# Fitting a minibinder to a bacterial VOC family protein

This site on a bacterial VOC family protein asks a binder to handle several kinds of chemistry at once. Exposed strand backbone offers hydrogen bonds, aromatic side chains offer nonpolar surface, and both acidic and basic residues lie nearby. A binder has to cover the greasy parts without leaving buried polar groups unpartnered.

Our 82-residue minibinder meets the site mainly through helix 4, with help from helices 1 and 3. All structures and binding effects here are computed rather than measured.

Target sequence: MTTAPTWLGPIRQTAFVVPDIEKAAREWASTQGVGPWFLYHVEVENTLYRGEKVTMRARMGLAHTGGQQIELIQPDLSLPSIYREFLEAGGTGVHHVCYWSNIERSRQHFENLGSEVVQHGTTATGNEFLYLSGNCGLPYLEFVDPNESMAAFFAKIAEAAAQWDGVEAIAAY

Starting binder: SPETEEEWAQLVADAIEELKELEPELLEGKPYTFDDIMALVDKHADAFKKKPDYKGLTEVEVKEILQMALMLILRDVRNANN

Predicted complex (target, then binder):
């Protein structure tokens, strides 16, 4: 018998791959009341994508709602990634959920359940991200352990959502 | 290339201090769009890449550091104005 992995903590993020991040952010704001959206660029050289070193490049958008984030990802489709492969396979809807948890412990736990590392890297500002093949109907699982700078950014997003008047979908910095 | 979280954090901290001097308007409390931030990143990337502590970094790494530094400066300005 195994004990449920309560150490994993709650789902912190639900993510979608989109062709136009500004349009998607505005639609989420107007139709779902989720906002404001913080947009930023991510580019990570030497990302391991299914064992191959690649440059991962995307525009990202985050908004806070009800104790978790919604993430929008507009990948650079000229570069290999789990975002591109999802779209090429005809994927729609949720791409992944993300846990803020110990990355090595999470990797071991889910590998023992048959998951595989599919994308792994560290941003230029020191944030490691790990993607595993999914289960329970999810295409992928993500694990991060936010450093102080990223945690501060996440706190700003949550504060902005609490104070949001619903008018400007895309946040100013 | 920096190999530790502390080394990356120091590069961001140094960029914060330098950008405050180079772009004093950041401290005025005006809102900045994502496009405004990326324009500032593009404006300063070449000069930063030539600095001794950044010289061994790729253009990509320098731009990611500058983006984070700008976001943190603007967070602090907004917090001080609350």
């Amino acid at each position: 018998m195994t004990t449920a992995p309560t150490w994993l903590g709650p789902i912190r993020q639900t993510a979608f791959v989109v062709p136009d991040i500004e349009k998607a952010a505005r639609e989420w704001a107007s139709t779902q009341g989720v906002g404001p959206w913080f947009l930023y660029h991510v580019e990570v050289e030497n990302t391991l994508y299914r064992g191959e070193k690649v440059t991962m490049r995307a525009r990202m958008g985050l908004a806070h709602t009800g104790g978790q984030q919604i993430e929008l990802i507009q990948p650079d489709l000229s570069l290999p990634s789990i975002y591109r492969e999802f779209l090429e396979a005809g994927g729609t809807g949720v791409h992944h959920v993300c846990y803020w948890s110990n990355i090595e412990r999470s990797r071991q736990h889910f590998e023992n359940l048959g998951s595989e590392v599919v994308q792994h890297g560290t941003t230029a500002t020191g944030n490691e991200f790990l993607y595993l093949s999914g289960n329970c109907g999810l295409p992928y699982l993500e694990f991060v352990d936010p450093n102080e700078s990223m945690a501060a950014f996440f706190a700003k997003i949550a504060e902005a959502a609490a104070q949001w008047d619903g008018v400007e979908a895309i946040a100013a910095y | 290339s920096p190999e530790t979280e502390e080394e990356w954090a120091q590069l961001v901290a140094d960029a914060i201090e330098e950008l405050k001097e180079l772009e004093p308007e950041l401290l005025e409390g005006k809102p900045y769009t994502f496009d405004d931030i990326m324009a500032l990143v593009d404006k300063h990337a070449d000069a930063f890449k030539k600095k001794p502590d950044y010289k061994g970094l790729t253009e990509v790494e320098v731009k990611e550091i500058l983006q984070m530094a700008l976001m943190l400066i603007l967070r602090d300005v907004r917090n001080a104005n609350n």

Each mutant is made from, and compared with, the incumbent, meaning the best design so far. Mutations are always in the binder.

## 1. V60Y

V60, on helix 4, rests against the target's strand residues E43 and E45. Replacing it with tyrosine is predicted to diminish binding sharply. No reliable pose emerges, so we can only guess that the ring is too large for the space beside the strand.

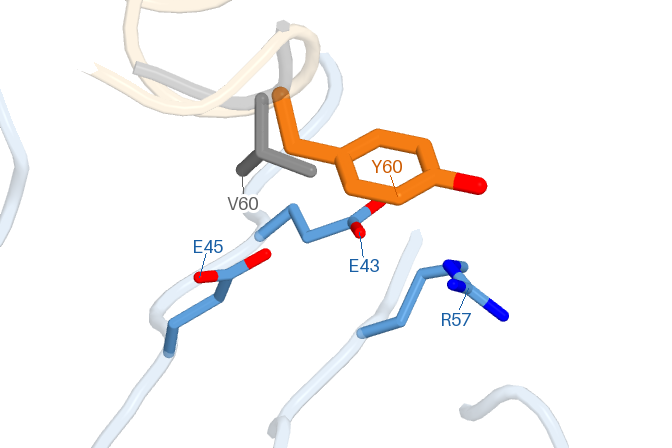
V60Y, with the old side chain in gray, the new one in orange, and target residues E43, E45 and R57 in blue. Each close-up shows one of several predicted models, with close polar atoms joined by dashes; a bond that most other predictions lack is treated as absent in the text.

## 2. M71W

M71, further along helix 4, touches the target's aromatic F153 and Y173. With tryptophan here, the design is expected to be a far weaker binder. Its placement is uncertain, but a rigid indole may fit poorly where a flexible methionine can adapt.

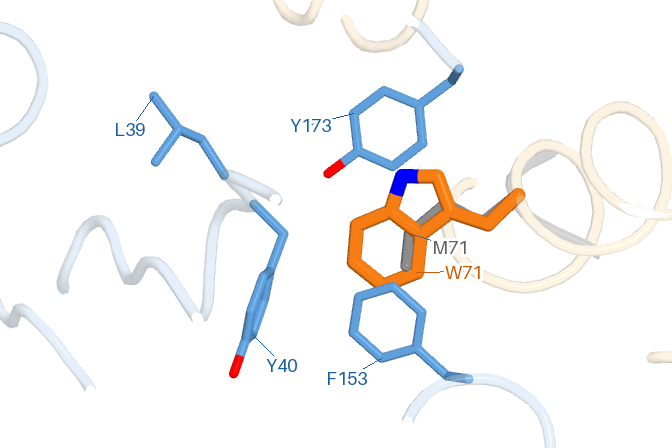
M71W beside target residues L39, Y40, F153 and Y173.

## 3. Y32P

The binder's loop residue Y32 forms a main-chain hydrogen bond with the backbone of target Y173. Proline in its place is predicted to destabilize the complex severely. There is no dependable structure to inspect, though proline lacks an amide hydrogen and restricts the backbone, and either could upset that pairing.

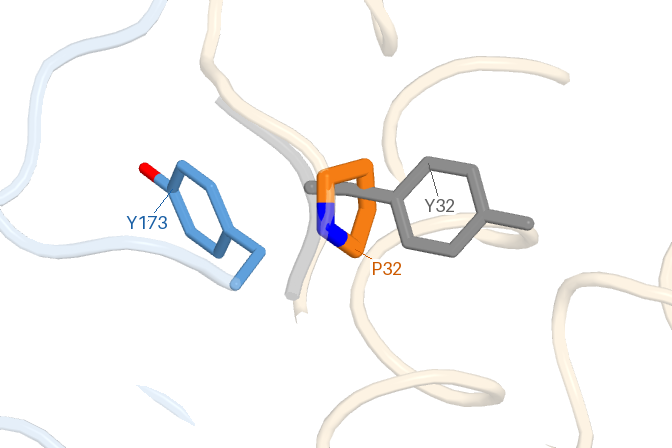
Y32P laid onto the earlier design's pose, with target Y173.

## 4. L74Y

L74 leans on the same target residue, Y173, from helix 4. The mutation to tyrosine is predicted to diminish binding greatly. The mutant finds no convincing pose, perhaps because this spot cannot accommodate a long, rigid ring.

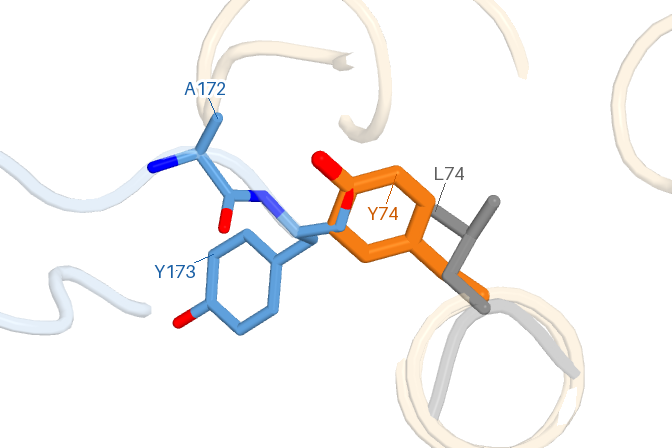
L74Y superimposed on the earlier design's pose, near target A172 and Y173.

## 5. L74M

Methionine now replaces L74, offering target Y173 an unbranched chain. Predicted binding is essentially unchanged, and the starting design remains the incumbent. M74 keeps the contact with Y173, while binder M68 picks up target M150. Leucine and methionine appear to do much the same job here.

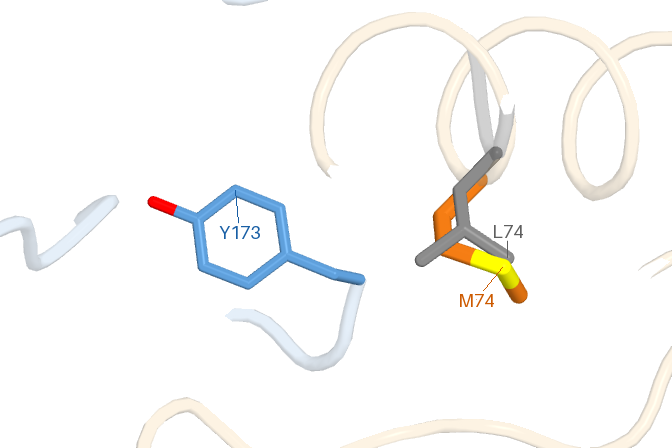
L74M next to target Y173.

## 6. F34E

F34, on helix 3, lies across the target's L39, Y40, H41 and R59. Exchanging it for glutamate is predicted to boost binding greatly, and this mutant becomes the incumbent.

E34 still lies along L39, Y40 and H41, but adds a hydrogen bond to H41 and a salt bridge to R59. Elsewhere, binder V12 reaches target T125, and binder M68 meets target M150 and F153. The carboxylate probably satisfies polar groups that phenylalanine merely covers, outweighing the like charge of target E22 nearby.

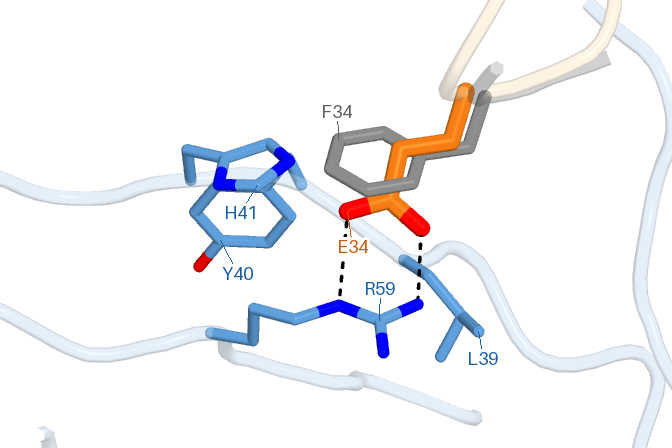
F34E among target residues L39, Y40, H41 and R59.

## 7. E34K

Lysine reverses the charge of E34, the partner of target H41 and R59. The result is expected to be a much weaker binder than the incumbent. No trustworthy pose is available, but trading a salt bridge for repulsion from R59 is a likely cause.

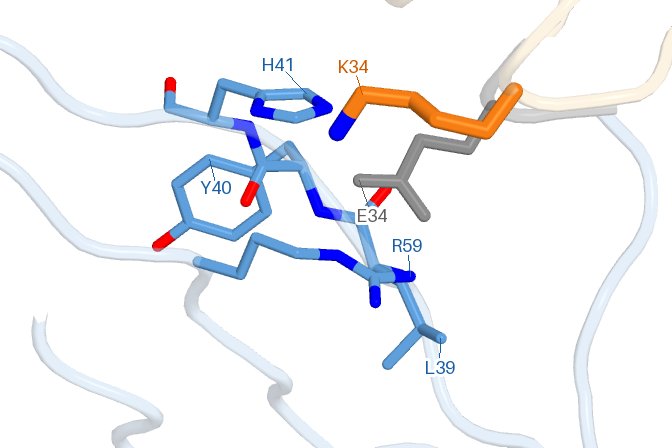
E34K laid onto the earlier design's pose, with target L39, Y40, H41 and R59.

## 8. M71W

With E34 in place, binder M71 touches target Y40 as well as F153 and Y173. Tryptophan in this background is predicted to destabilize the complex markedly. W71 reaches the same aromatics, and binder M68 gains target S149, but binder V12, E64 and Q67 lose their packing against target T125, V42 and H41, respectively. The indole seems to fit only by disturbing the rest of the interface.

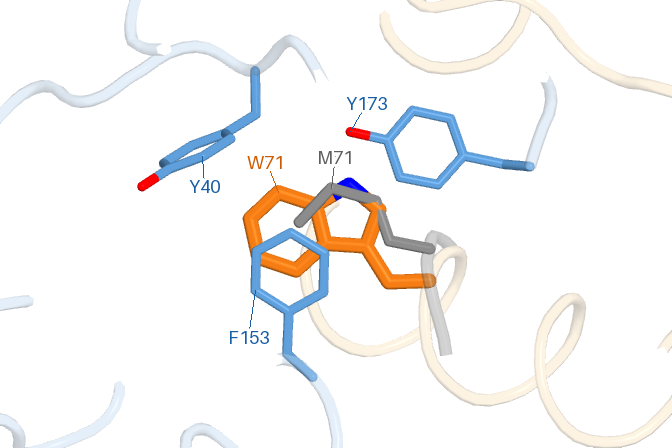
M71W with target residues Y40, F153 and Y173.

## 9. Y32L

In the incumbent, Y32 both nestles against target Y173 and pairs with its backbone. Substituting leucine is predicted to diminish binding. The backbone bond survives, but the packing goes. Binder M68 also leaves target F153, and binder R75 loses its hydrogen bond to target A172, although binder I65 gains target A124. The tyrosine ring may help seat the binder around the target's C-terminus.

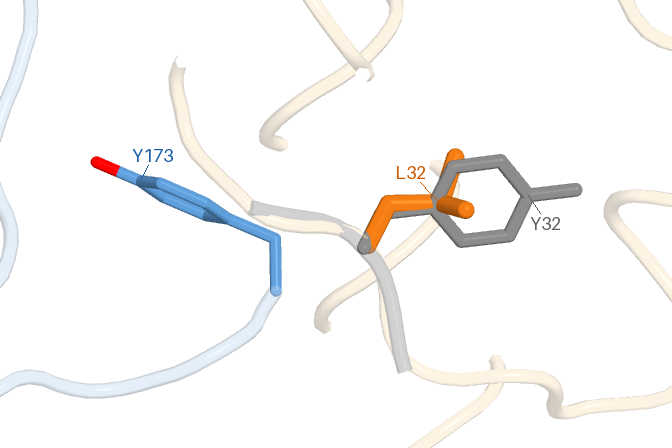
Y32L alongside target Y173.

## 10. L72Q

L72, on helix 4, sits against A152, F153 and K156 of a target helix. The glutamine mutant is expected to be a weaker binder. Q72 only grazes target S149, binder V12 loses target T125, and binder E64 loses both its contact with target V42 and its bond to the E43 backbone. A polar amide is probably a poor match for this largely nonpolar surface.

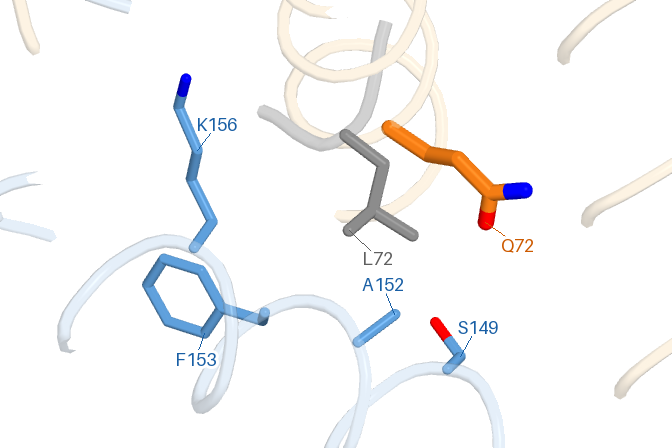
L72Q near target residues S149, A152, F153 and K156.

## 11. Q67L

Q67, also on helix 4, lies against target H41 and hydrogen-bonds to its backbone. Changing it to leucine is predicted to destabilize the complex badly. The pose is unresolved, but leucine's side chain cannot make that bond and could leave a strand backbone group covered without a partner.

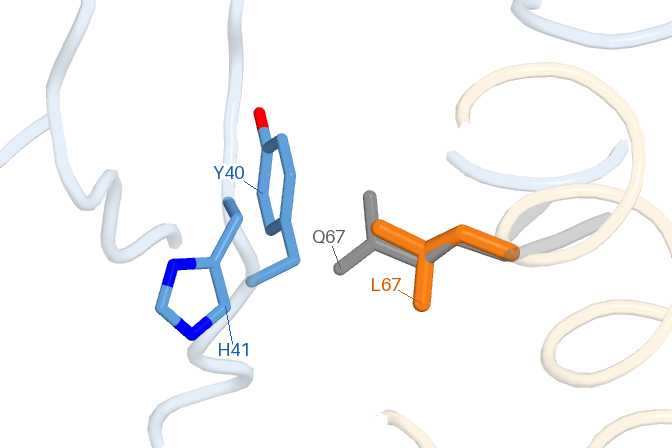
Q67L superimposed on the earlier design's pose, beside target Y40 and H41.

## 12. E5H

E5, on helix 1, touches the target's loop residue N147. Histidine is predicted to leave binding about where it is, so the incumbent stays. H5 contacts target G126 and hydrogen-bonds to its backbone, while its own backbone bonds to N147. These added contacts bring no evident net benefit.

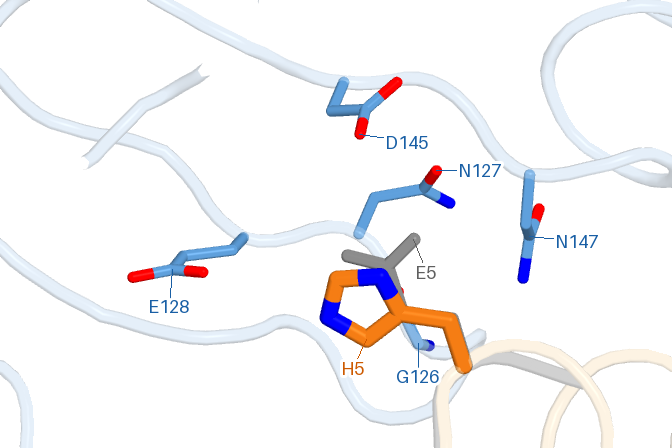
E5H with target residues G126, N127, E128, D145 and N147.

## 13. M71V

Valine shortens the side chain of M71, which spans target Y40, F153 and Y173. This mutation is predicted to diminish binding. V71 retains F153 and Y173 but falls short of Y40. Binder R75 loses its bond to the target's A172 backbone, while binder M68 gains target S149. Methionine's reach appears to matter.

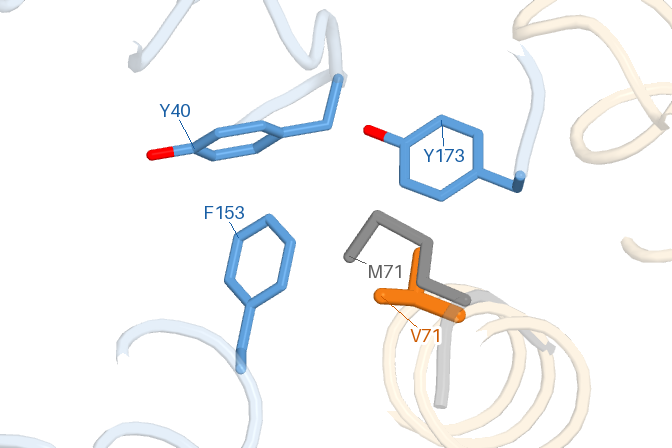
M71V among target residues Y40, F153 and Y173.

## 14. E34T

Threonine puts a short, neutral side chain in place of E34, which pairs with target H41 and R59. The change is predicted to destabilize the complex. T34 hydrogen-bonds to the backbone of target L39, but gives up glutamate's packing, H41 bond and salt bridge. Polarity alone seems insufficient without the length and negative charge.

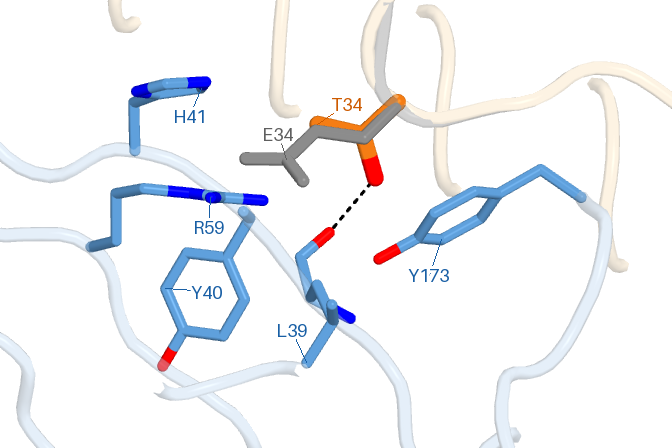
E34T with target residues L39, Y40, H41, R59 and Y173.

## 15. E5S

Back on helix 1, serine replaces the glutamate resting against target N147. This mutant is expected to be a stronger binder, and it takes over as the incumbent. S5 hydrogen-bonds to the backbone of target G126 and engages N147 through both its side chain and its main chain. A compact polar residue may settle against these loops more easily than glutamate or histidine.

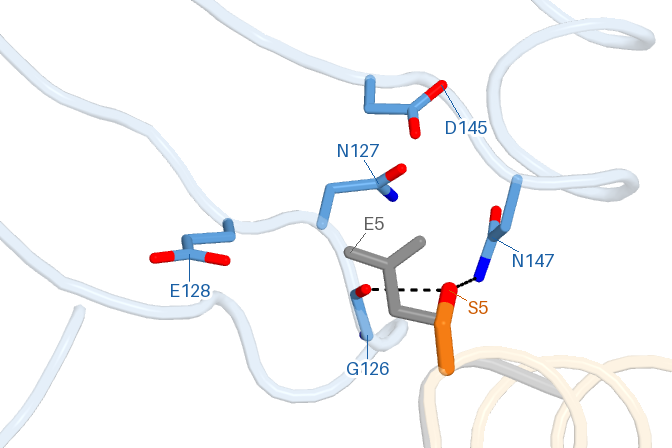
E5S beside target residues G126, N127, E128, D145 and N147.

## 16. M71G

Glycine removes the side chain with which M71 touches target Y40, F153 and Y173. The mutation is predicted to diminish binding drastically. No credible pose results. Presumably the aromatic patch is left unfilled, and glycine may also loosen helix 4.

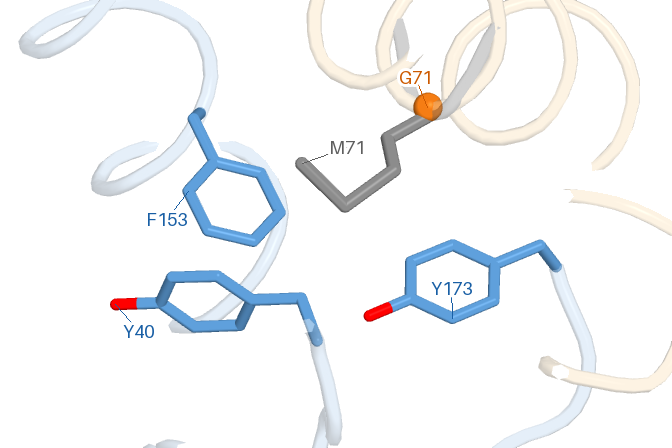
M71G laid onto the earlier design's pose, with target Y40, F153 and Y173.

## 17. S5N

Asparagine replaces S5, the hydrogen-bonding partner of target G126 and N147. The complex is predicted to be about as stable as before, and the incumbent keeps serine. N5 touches G126 and preserves the bond to it, along with the main-chain bond to N147. The side-chain bond to N147 is gone, which suggests it is dispensable. Since histidine makes the same contacts as asparagine, contacts alone do not explain the ranking here.

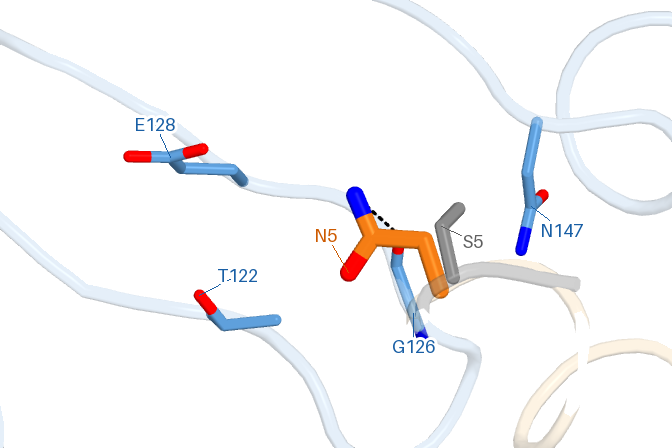
S5N near target residues T122, G126, E128 and N147.

## What this target wants from a binder

The best design overall carries F34E and E5S. Its interface is modelled with confidence, and it is expected to be a far stronger binder than the start.

Final binder: SPETSEEWAQLVADAIEELKELEPELLEGKPYTEDDIMALVDKHADAFKKKPDYKGLTEVEVKEILQMALMLILRDVRNANN

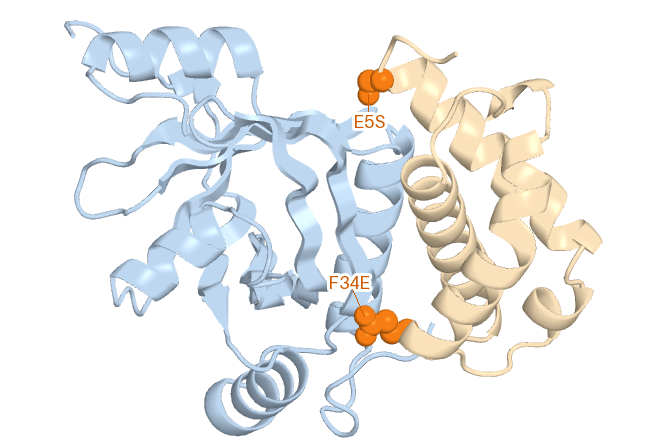
The whole final complex, with the target in pale blue, the binder in pale orange, and the side chains changed by E5S and F34E as orange spheres.

Along the target's strands, the predictions favor well-placed polar partners. The largest gain comes from glutamate at binder position 34, facing target H41 and R59, where phenylalanine, threonine and lysine all fare worse. Binder Q67, bonded to the H41 backbone, is strongly preferred to leucine. At the target's G126 and N147 loops, binder position 5 does best with a small polar residue, serine or asparagine.

Around the target's aromatic patch, the predictions favor nonpolar side chains of moderate size: methionine at binder position 71, leucine at 72, and leucine or methionine at 74. Tyrosine is preferred at binder position 32, whose backbone pairs with target Y173.

In the binder, the predictions argue against bulky aromatics at 60, 71 and 74, a shortened side chain at 71, a polar amide at 72, proline at 32 and positive charge at 34.